Scientist: How does a helical binder cover a site that mixes oily side chains, exposed backbone and charged groups, when each calls for different chemistry? That is the problem posed by an EthD domain-containing protein from Pleosporales, paired here with an 80-residue minibinder.

The target sequence is: MSGAQILVLYPRKDGATFNKDYYLATHMPLVKKHWEKHGLSSYKVSELNADGPYTFVVVMQFESYEGFGAAGADPGTKEIMDDVANFSSEAPVLLHGGVIGSG

The starting binder is: ERIIRKAEKALKDLHRKVDAGDVDVEKIVENLENMLKELEEAAKKETNPTIKGITPWLAHLHKQVIRIYKKKKAAWRASQ

Predicted starting complex, target first:
Amino acid sequence: MSGAQILVLYPRKDGATFNKDYYLATHMPLVKKHWEKHGLSSYKVSELNADGPYTFVVVMQFESYEGFGAAGADPGTKEIMDDVANFSSEAPVLLHGGVIGSG
Amino acid sequence: ERIIRKAEKALKDLHRKVDAGDVDVEKIVENLENMLKELEEAAKKETNPTIKGITPWLAHLHKQVIRIYKKKKAAWRASQ
């Protein structure tokens, strides 16, 4: 087991809004700024198909669960969380798990 | 571990009440603020490394939901 995979999912609801340009241009660079030192090694953002319960997902790879935990405790994480209101009308869902294989 | 389950249940109950249209925004915010206090106290005392790493993340999620619902309440009041 070599790392942690983190999914942040934004709910699809009537009237919900998500500013993808801001997310990509401002929010994700802010995330990288604070969490790269904690082992955030990569992220991918997807706009999800309209059939499902979520509109957007970011999949983040951390080198370790210790790094993911340290990111949660980082003082800069408050800035990241405060920034969500600038691009999403909805609170995200966070999923996390250990990586058990890769290709 | 008990606090993590309690925190997750609070968020699930909120989503259920919103979906059903049974929404008291002031009560929801109050309940989430109380849960946030419990999470923050638990985080200070936690020694289990797995739980210690997760508790701050749940606190962040509760803060997010509180902020969003306060914003929705303000918008609702302005529309009355």

Colleague: Nonpolar surfaces need a close fit, while polar groups need partners to replace the water they lose. All the structures and outcomes we discuss are predicted, and none is measured.

Scientist: The first trial changes binder Trp57 to Tyr, in helix 3. What happens?

Colleague: It ranks about level with the start, which remains the current lead. The tryptophan lies against target Trp35, Phe68, Ala71, Gly72, Thr77, Met81 and Leu94, and hydrogen-bonds to the backbone of that phenylalanine. Tyrosine is also aromatic and can donate a hydrogen bond, but this variant cannot be placed reliably on the target, so whether it does the same job is unclear.

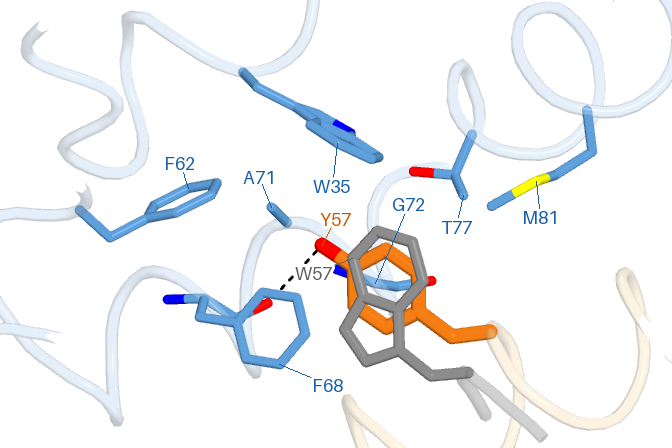
Binder Trp57 to Tyr, with the old side chain gray, the new one orange, and target residues including Trp35, Phe68 and Met81 blue. Each close-up shows one of several predicted models, with close polar atoms joined by dashes; only those that persist from model to model count as bonds in the text.

Scientist: What about binder Lys12 to Arg in helix 1, together with Val65 to Tyr in helix 3?

Colleague: The pair ranks higher and becomes the current lead. Neither residue at position 12 keeps a contact with the target. Val65 only grazes target Ala91, whereas tyrosine rests against it and hydrogen-bonds to the backbone of target Pro92. Binder His15 and Gln64 gain target Val93 and Pro92 respectively, while binder Ile54 loses target His96 and binder Trp57 loses target Met81. The tyrosine's reach is a plausible explanation, though this trial cannot separate the changes.

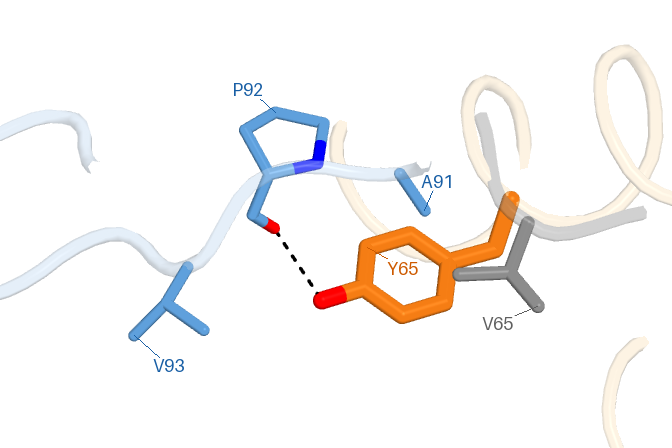
Binder Val65 to Tyr beside target Ala91, Pro92 and Val93.

Scientist: And binder His60 to Asn, in helix 3?

Colleague: The ranking hardly moves, so histidine stays. Both side chains hydrogen-bond to the backbone of target Gly72 and touch target Thr77. Asparagine gives up target Met81, but binder Trp57 picks it up in place of Thr77, and binder Pro56 meets target Ala73. A smaller polar group seems able to cover much of the histidine's role.

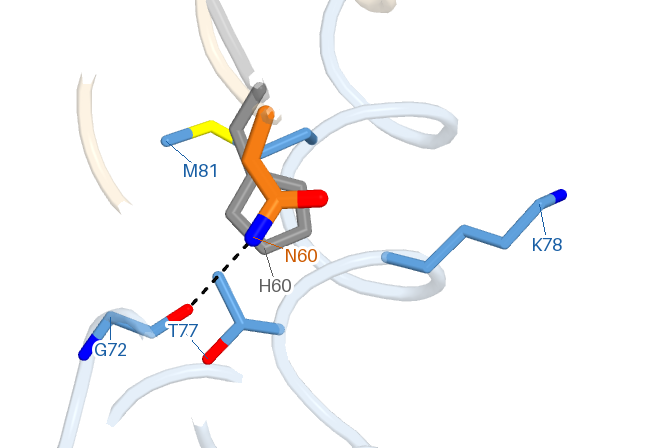
Binder His60 to Asn near target Gly72, Thr77, Lys78 and Met81.

Scientist: Further along that helix, how does binder Ile68 to Lys fare?

Colleague: About the same as the current lead, and it is not kept. Isoleucine sits against target Glu90 and Ala91. Lysine trades that packing for a salt bridge to the glutamate, while binder Lys72 loses its own bridge there and binder Gln64 leaves target Pro92. The charge pairing may simply pass between lysines, with little net gain.

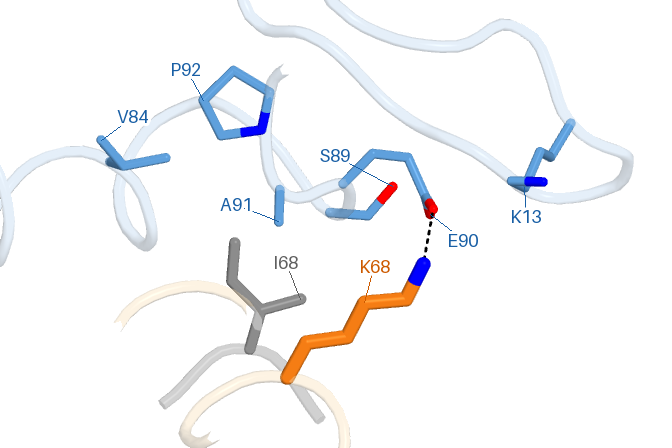
Binder Ile68 to Lys with target Ser89, Glu90 and Ala91 among its neighbours.

Scientist: Over in helix 1, what does binder Val18 to Ile do?

Colleague: It ranks lower, so valine is retained. Either residue only brushes target Lys13, and binder Trp57 regains target Met81. Those contacts do not explain the drop.

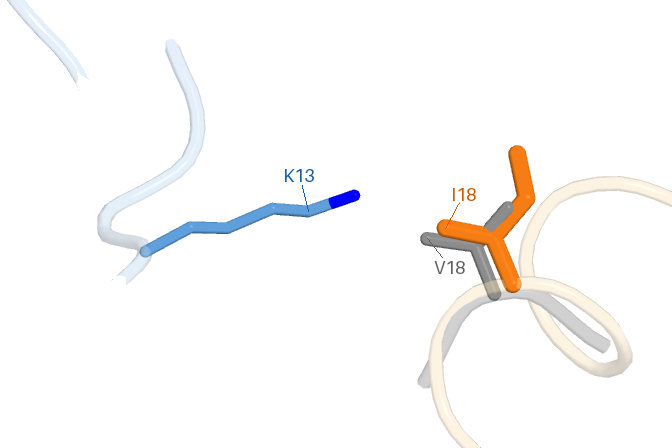
Binder Val18 to Ile next to target Lys13.

Scientist: Suppose we change binder Ile68 to Asn.

Colleague: That ranks neither clearly higher nor lower, and the current lead stands. Packing against target Glu90 and Ala91 gives way to a hydrogen bond with the backbone of target Ser89, and binder Trp57 again reaches target Met81. This target loop offers both carbon surface and polar backbone, so one kind of contact may offset the other.

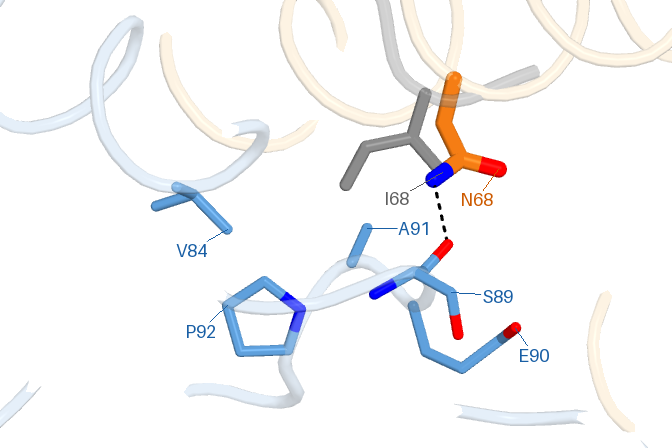
Binder Ile68 to Asn alongside target Ser89, Glu90, Ala91 and Pro92.

Scientist: What comes of binder Tyr65 to Ile with Arg67 to Pro, both in helix 3?

Colleague: A far lower ranking, and both are dropped. In the current lead, binder Tyr65 contacts target Ala91 and bonds to the Pro92 backbone, while binder Arg67 leans on target Ala85. The variant has no dependable placement to compare. Isoleucine's side chain cannot hydrogen-bond, and proline lacks the backbone hydrogen that a helix interior relies on, so either could be responsible.

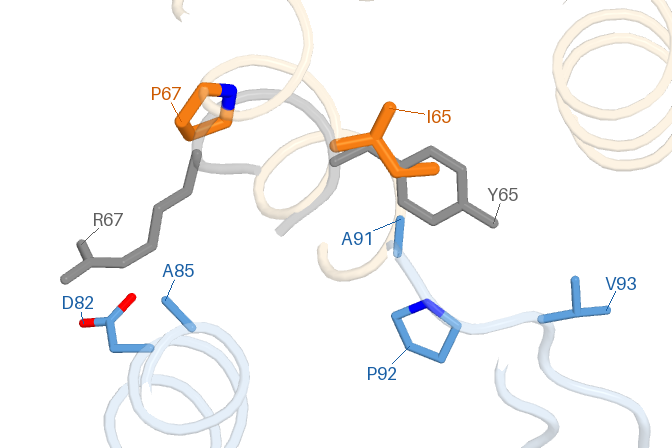
Binder Tyr65 to Ile and Arg67 to Pro, with target Asp82, Ala85, Ala91 and Pro92.

Scientist: How about binder His60 to Ile with Lys72 to Arg, on the same helix?

Colleague: This trial ranks far lower too, leaving the current lead in place. The histidine bonds to the backbone of target Gly72 and touches target Thr77 and Met81. The lysine bonds to the backbone of target Ser89 and pairs with target Glu90. Where the variant sits is uncertain. Isoleucine removes a polar group, and arginine keeps the charge in a bulkier shape, but their effects cannot be told apart.

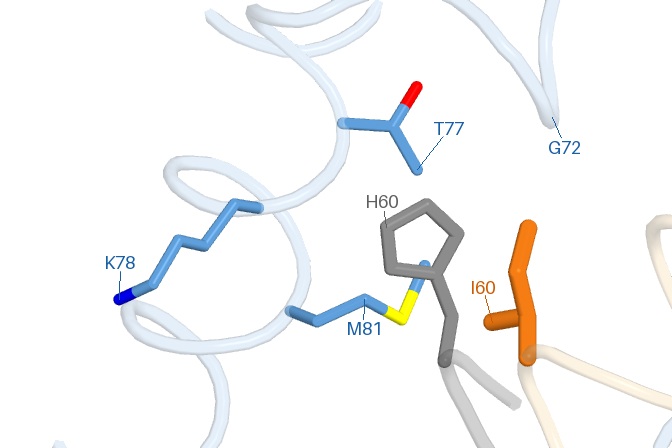
Binder His60 to Ile facing target Gly72, Thr77, Lys78 and Met81.

Scientist: In helix 2, what happens with binder Val25 to Tyr?

Colleague: The design ranks far higher and takes over as the current lead. Neither valine nor tyrosine makes a lasting contact with the target, so the interface offers no explanation. The larger ring might help the binder's helices settle together, but that is conjecture.

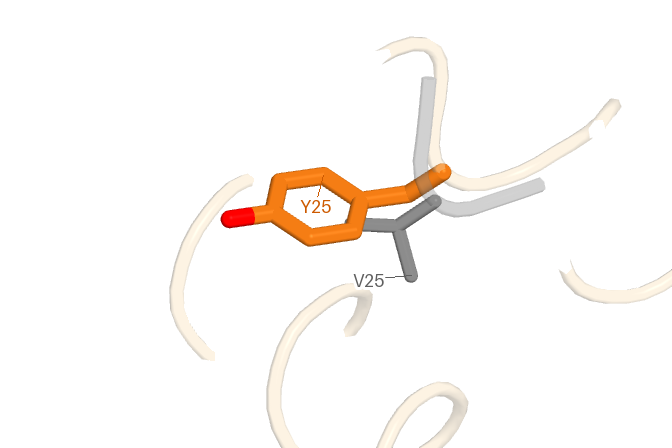
Binder Val25 to Tyr, with no target residue near enough to show.

Scientist: And binder Lys72 to Tyr?

Colleague: It ranks far lower, so lysine stays. The salt bridge to target Glu90 becomes a hydrogen bond from a neutral side chain. Binder Asp19 also loses its salt bridge to target Lys13, binder His15 leaves target Val93, and binder Trp57 leaves target Thr77. I infer that the glutamate is better served by a positive partner, although the wider losses may matter too.

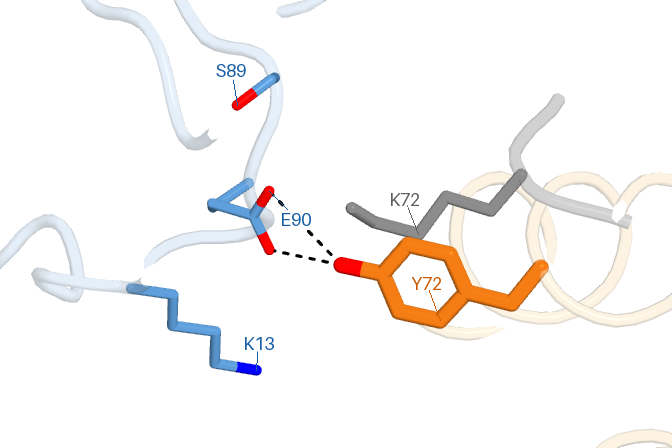
Binder Lys72 to Tyr near target Lys13, Ser89 and Glu90.

Scientist: Where does binder Ile68 to Val land?

Colleague: Higher, and valine joins the current lead. By this stage isoleucine contacts only target Ala91, whereas valine fits against both Ala91 and Glu90. Binder His15 gains target Pro11, though binder Trp57 loses target Thr77 and binder Gln64 loses target Pro92. Since lysine and asparagine make little difference in an earlier lead, a compact nonpolar group may be what lets this loop sit more comfortably.

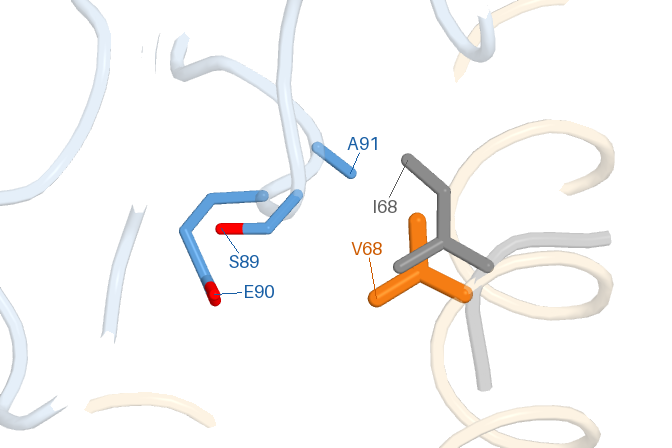
Binder Ile68 to Val beside target Ser89, Glu90 and Ala91.

Scientist: What if we change binder Tyr65 to Val, its starting residue?

Colleague: The result ranks far lower, and tyrosine is kept. Valine still touches target Ala91 but loses both the packing and the backbone hydrogen bond at target Pro92. In helix 1, binder His15 loses target Pro11 and its bond to target Lys13, and binder Val18 also parts from that lysine. This trial isolates position 65, and suggests that the long, hydroxyl-bearing ring both holds the loop and helps seat helix 1.

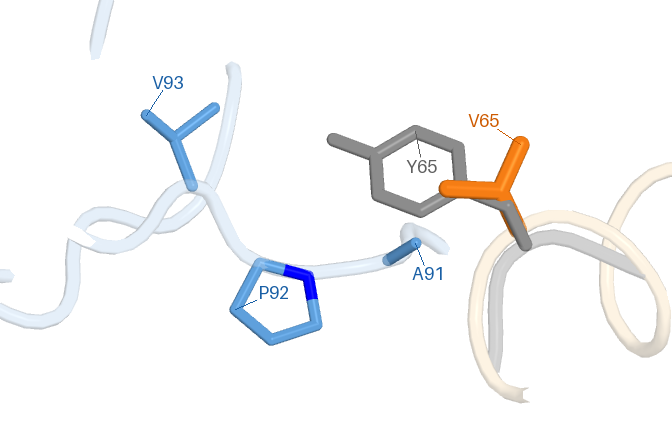
Binder Tyr65 to Val opposite target Ala91, Pro92 and Val93.

Scientist: Take binder Pro56 to Ile and Trp57 to Leu, neighbours in helix 3. How do they do?

Colleague: Together they rank higher, and both enter the current lead. Proline only skims target Gly72 and Ala73, while isoleucine settles onto the alanine. Leucine retains target Trp35, Phe68 and Leu94, but gives up the tryptophan's hydrogen bond and its contacts with target Ala71, Gly72 and Met81. Elsewhere, binder Glu8 gains a hydrogen bond to target His96, and binder Thr50 meets the target's own Tyr65 and Glu66. Binder His60 loses its bond to target Gly72, and binder Gln64 leaves target Val84. Removing proline may regularize the helix, and leucine may suffice for the oily patch, but neither change can be credited alone.

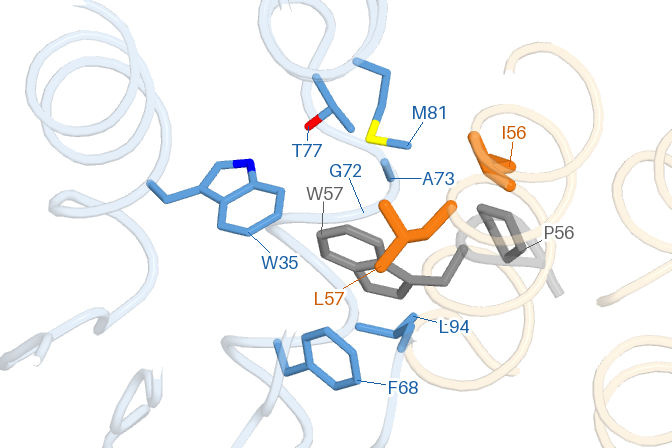
Binder Pro56 to Ile and Trp57 to Leu, with target Trp35, Phe68, Ala73 and Leu94.

Scientist: What about binder His60 to Ser combined with Tyr65 to Ile?

Colleague: That combination ranks lower and is set aside. Histidine lies against target Thr77, Lys78 and Met81, whereas little serine scarcely reaches the methionine. Isoleucine keeps target Ala91 but loses the packing with target Pro92 and the hydrogen bonds to both backbones. Other contacts shuffle: binder Leu61 loses target Met81, for instance, and binder Gln64 trades its bond there for contact with target Val84. Shorter reach at either changed position could account for the outcome.

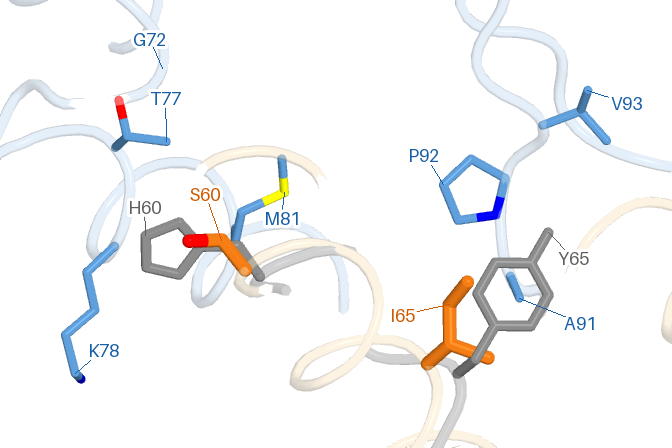
Binder His60 to Ser and Tyr65 to Ile, with target Thr77, Lys78, Met81, Ala91 and Pro92.

Scientist: How does binder Tyr69 to Phe, in helix 3, compare?

Colleague: It roughly ties with the current lead, which keeps tyrosine. That residue makes only glancing contact with target Lys13, and phenylalanine has no consistent partner on the target. This hydroxyl appears to contribute little.

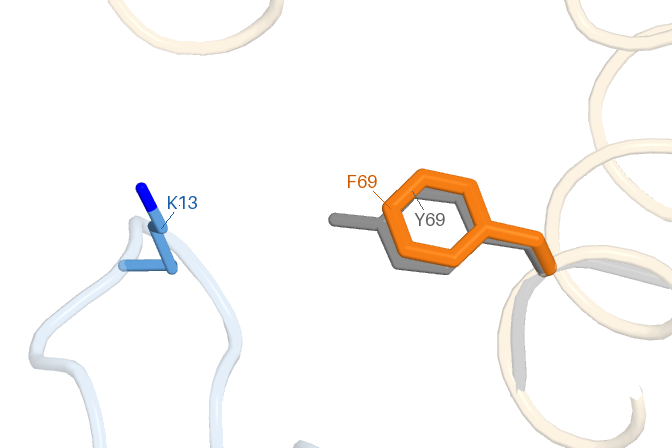
Binder Tyr69 to Phe near target Lys13.

Scientist: And binder Ile54 to Tyr, earlier in that helix?

Colleague: The ranking is essentially unchanged, so isoleucine remains. It contacts target Tyr65 and Phe68, while the new ring keeps the phenylalanine and reaches target Leu94 and His96 instead of the tyrosine. Binder Glu8 loses its hydrogen bond to that histidine, so gains and losses may cancel.

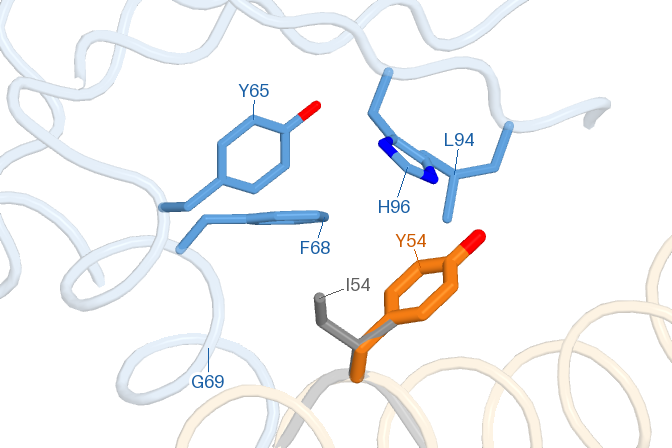
Binder Ile54 to Tyr among target Tyr65, Phe68, Leu94 and His96.

Scientist: Which design ranks highest overall?

Colleague: The one carrying Lys12 to Arg, Val25 to Tyr, Pro56 to Ile, Trp57 to Leu, Val65 to Tyr and Ile68 to Val. It ranks far higher than the start, and its interface is predicted with confidence.

Its sequence is: ERIIRKAEKALRDLHRKVDAGDVDYEKIVENLENMLKELEEAAKKETNPTIKGITILLAHLHKQYIRVYKKKKAAWRASQ

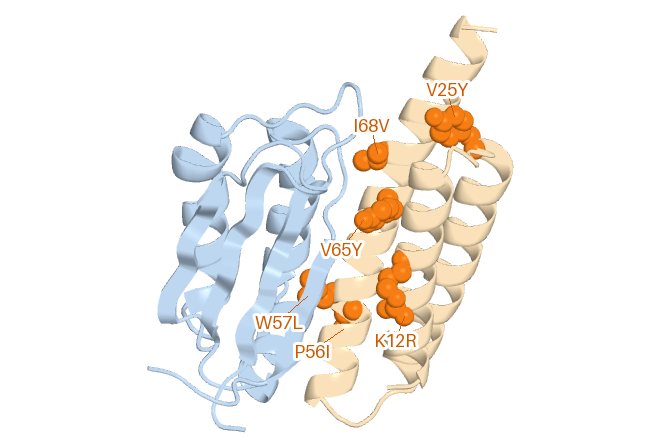
The whole final complex, with the target pale blue, the binder pale orange, and side chains that differ from the start as orange spheres.

Scientist: So what does this target want from a binder?

Colleague: The predictions favor an interface carried mainly by helix 3. Nonpolar side chains at binder positions 54, 56 and 57 cover target Trp35, Tyr65, Phe68, Ala73 and Leu94. Binder His60, Leu61 and Gln64 gather around target Met81, with asparagine tolerated at 60 in an earlier lead. Along the target loop from Glu90 to Pro92, the preferred binder residues are tyrosine at 65 to bond with the backbone, compact valine at 68, and lysine at 72 to pair with the glutamate. Helix 1 adds support through Glu8, His15, Val18 and Asp19, and tyrosine is favored at binder position 25, away from the interface.

In the binder, the predictions argue against valine at 65, tyrosine at 72 and isoleucine at 18. Proline at 67, isoleucine at 65, isoleucine or serine at 60, and arginine at 72 also deserve caution, although each appears only alongside another change.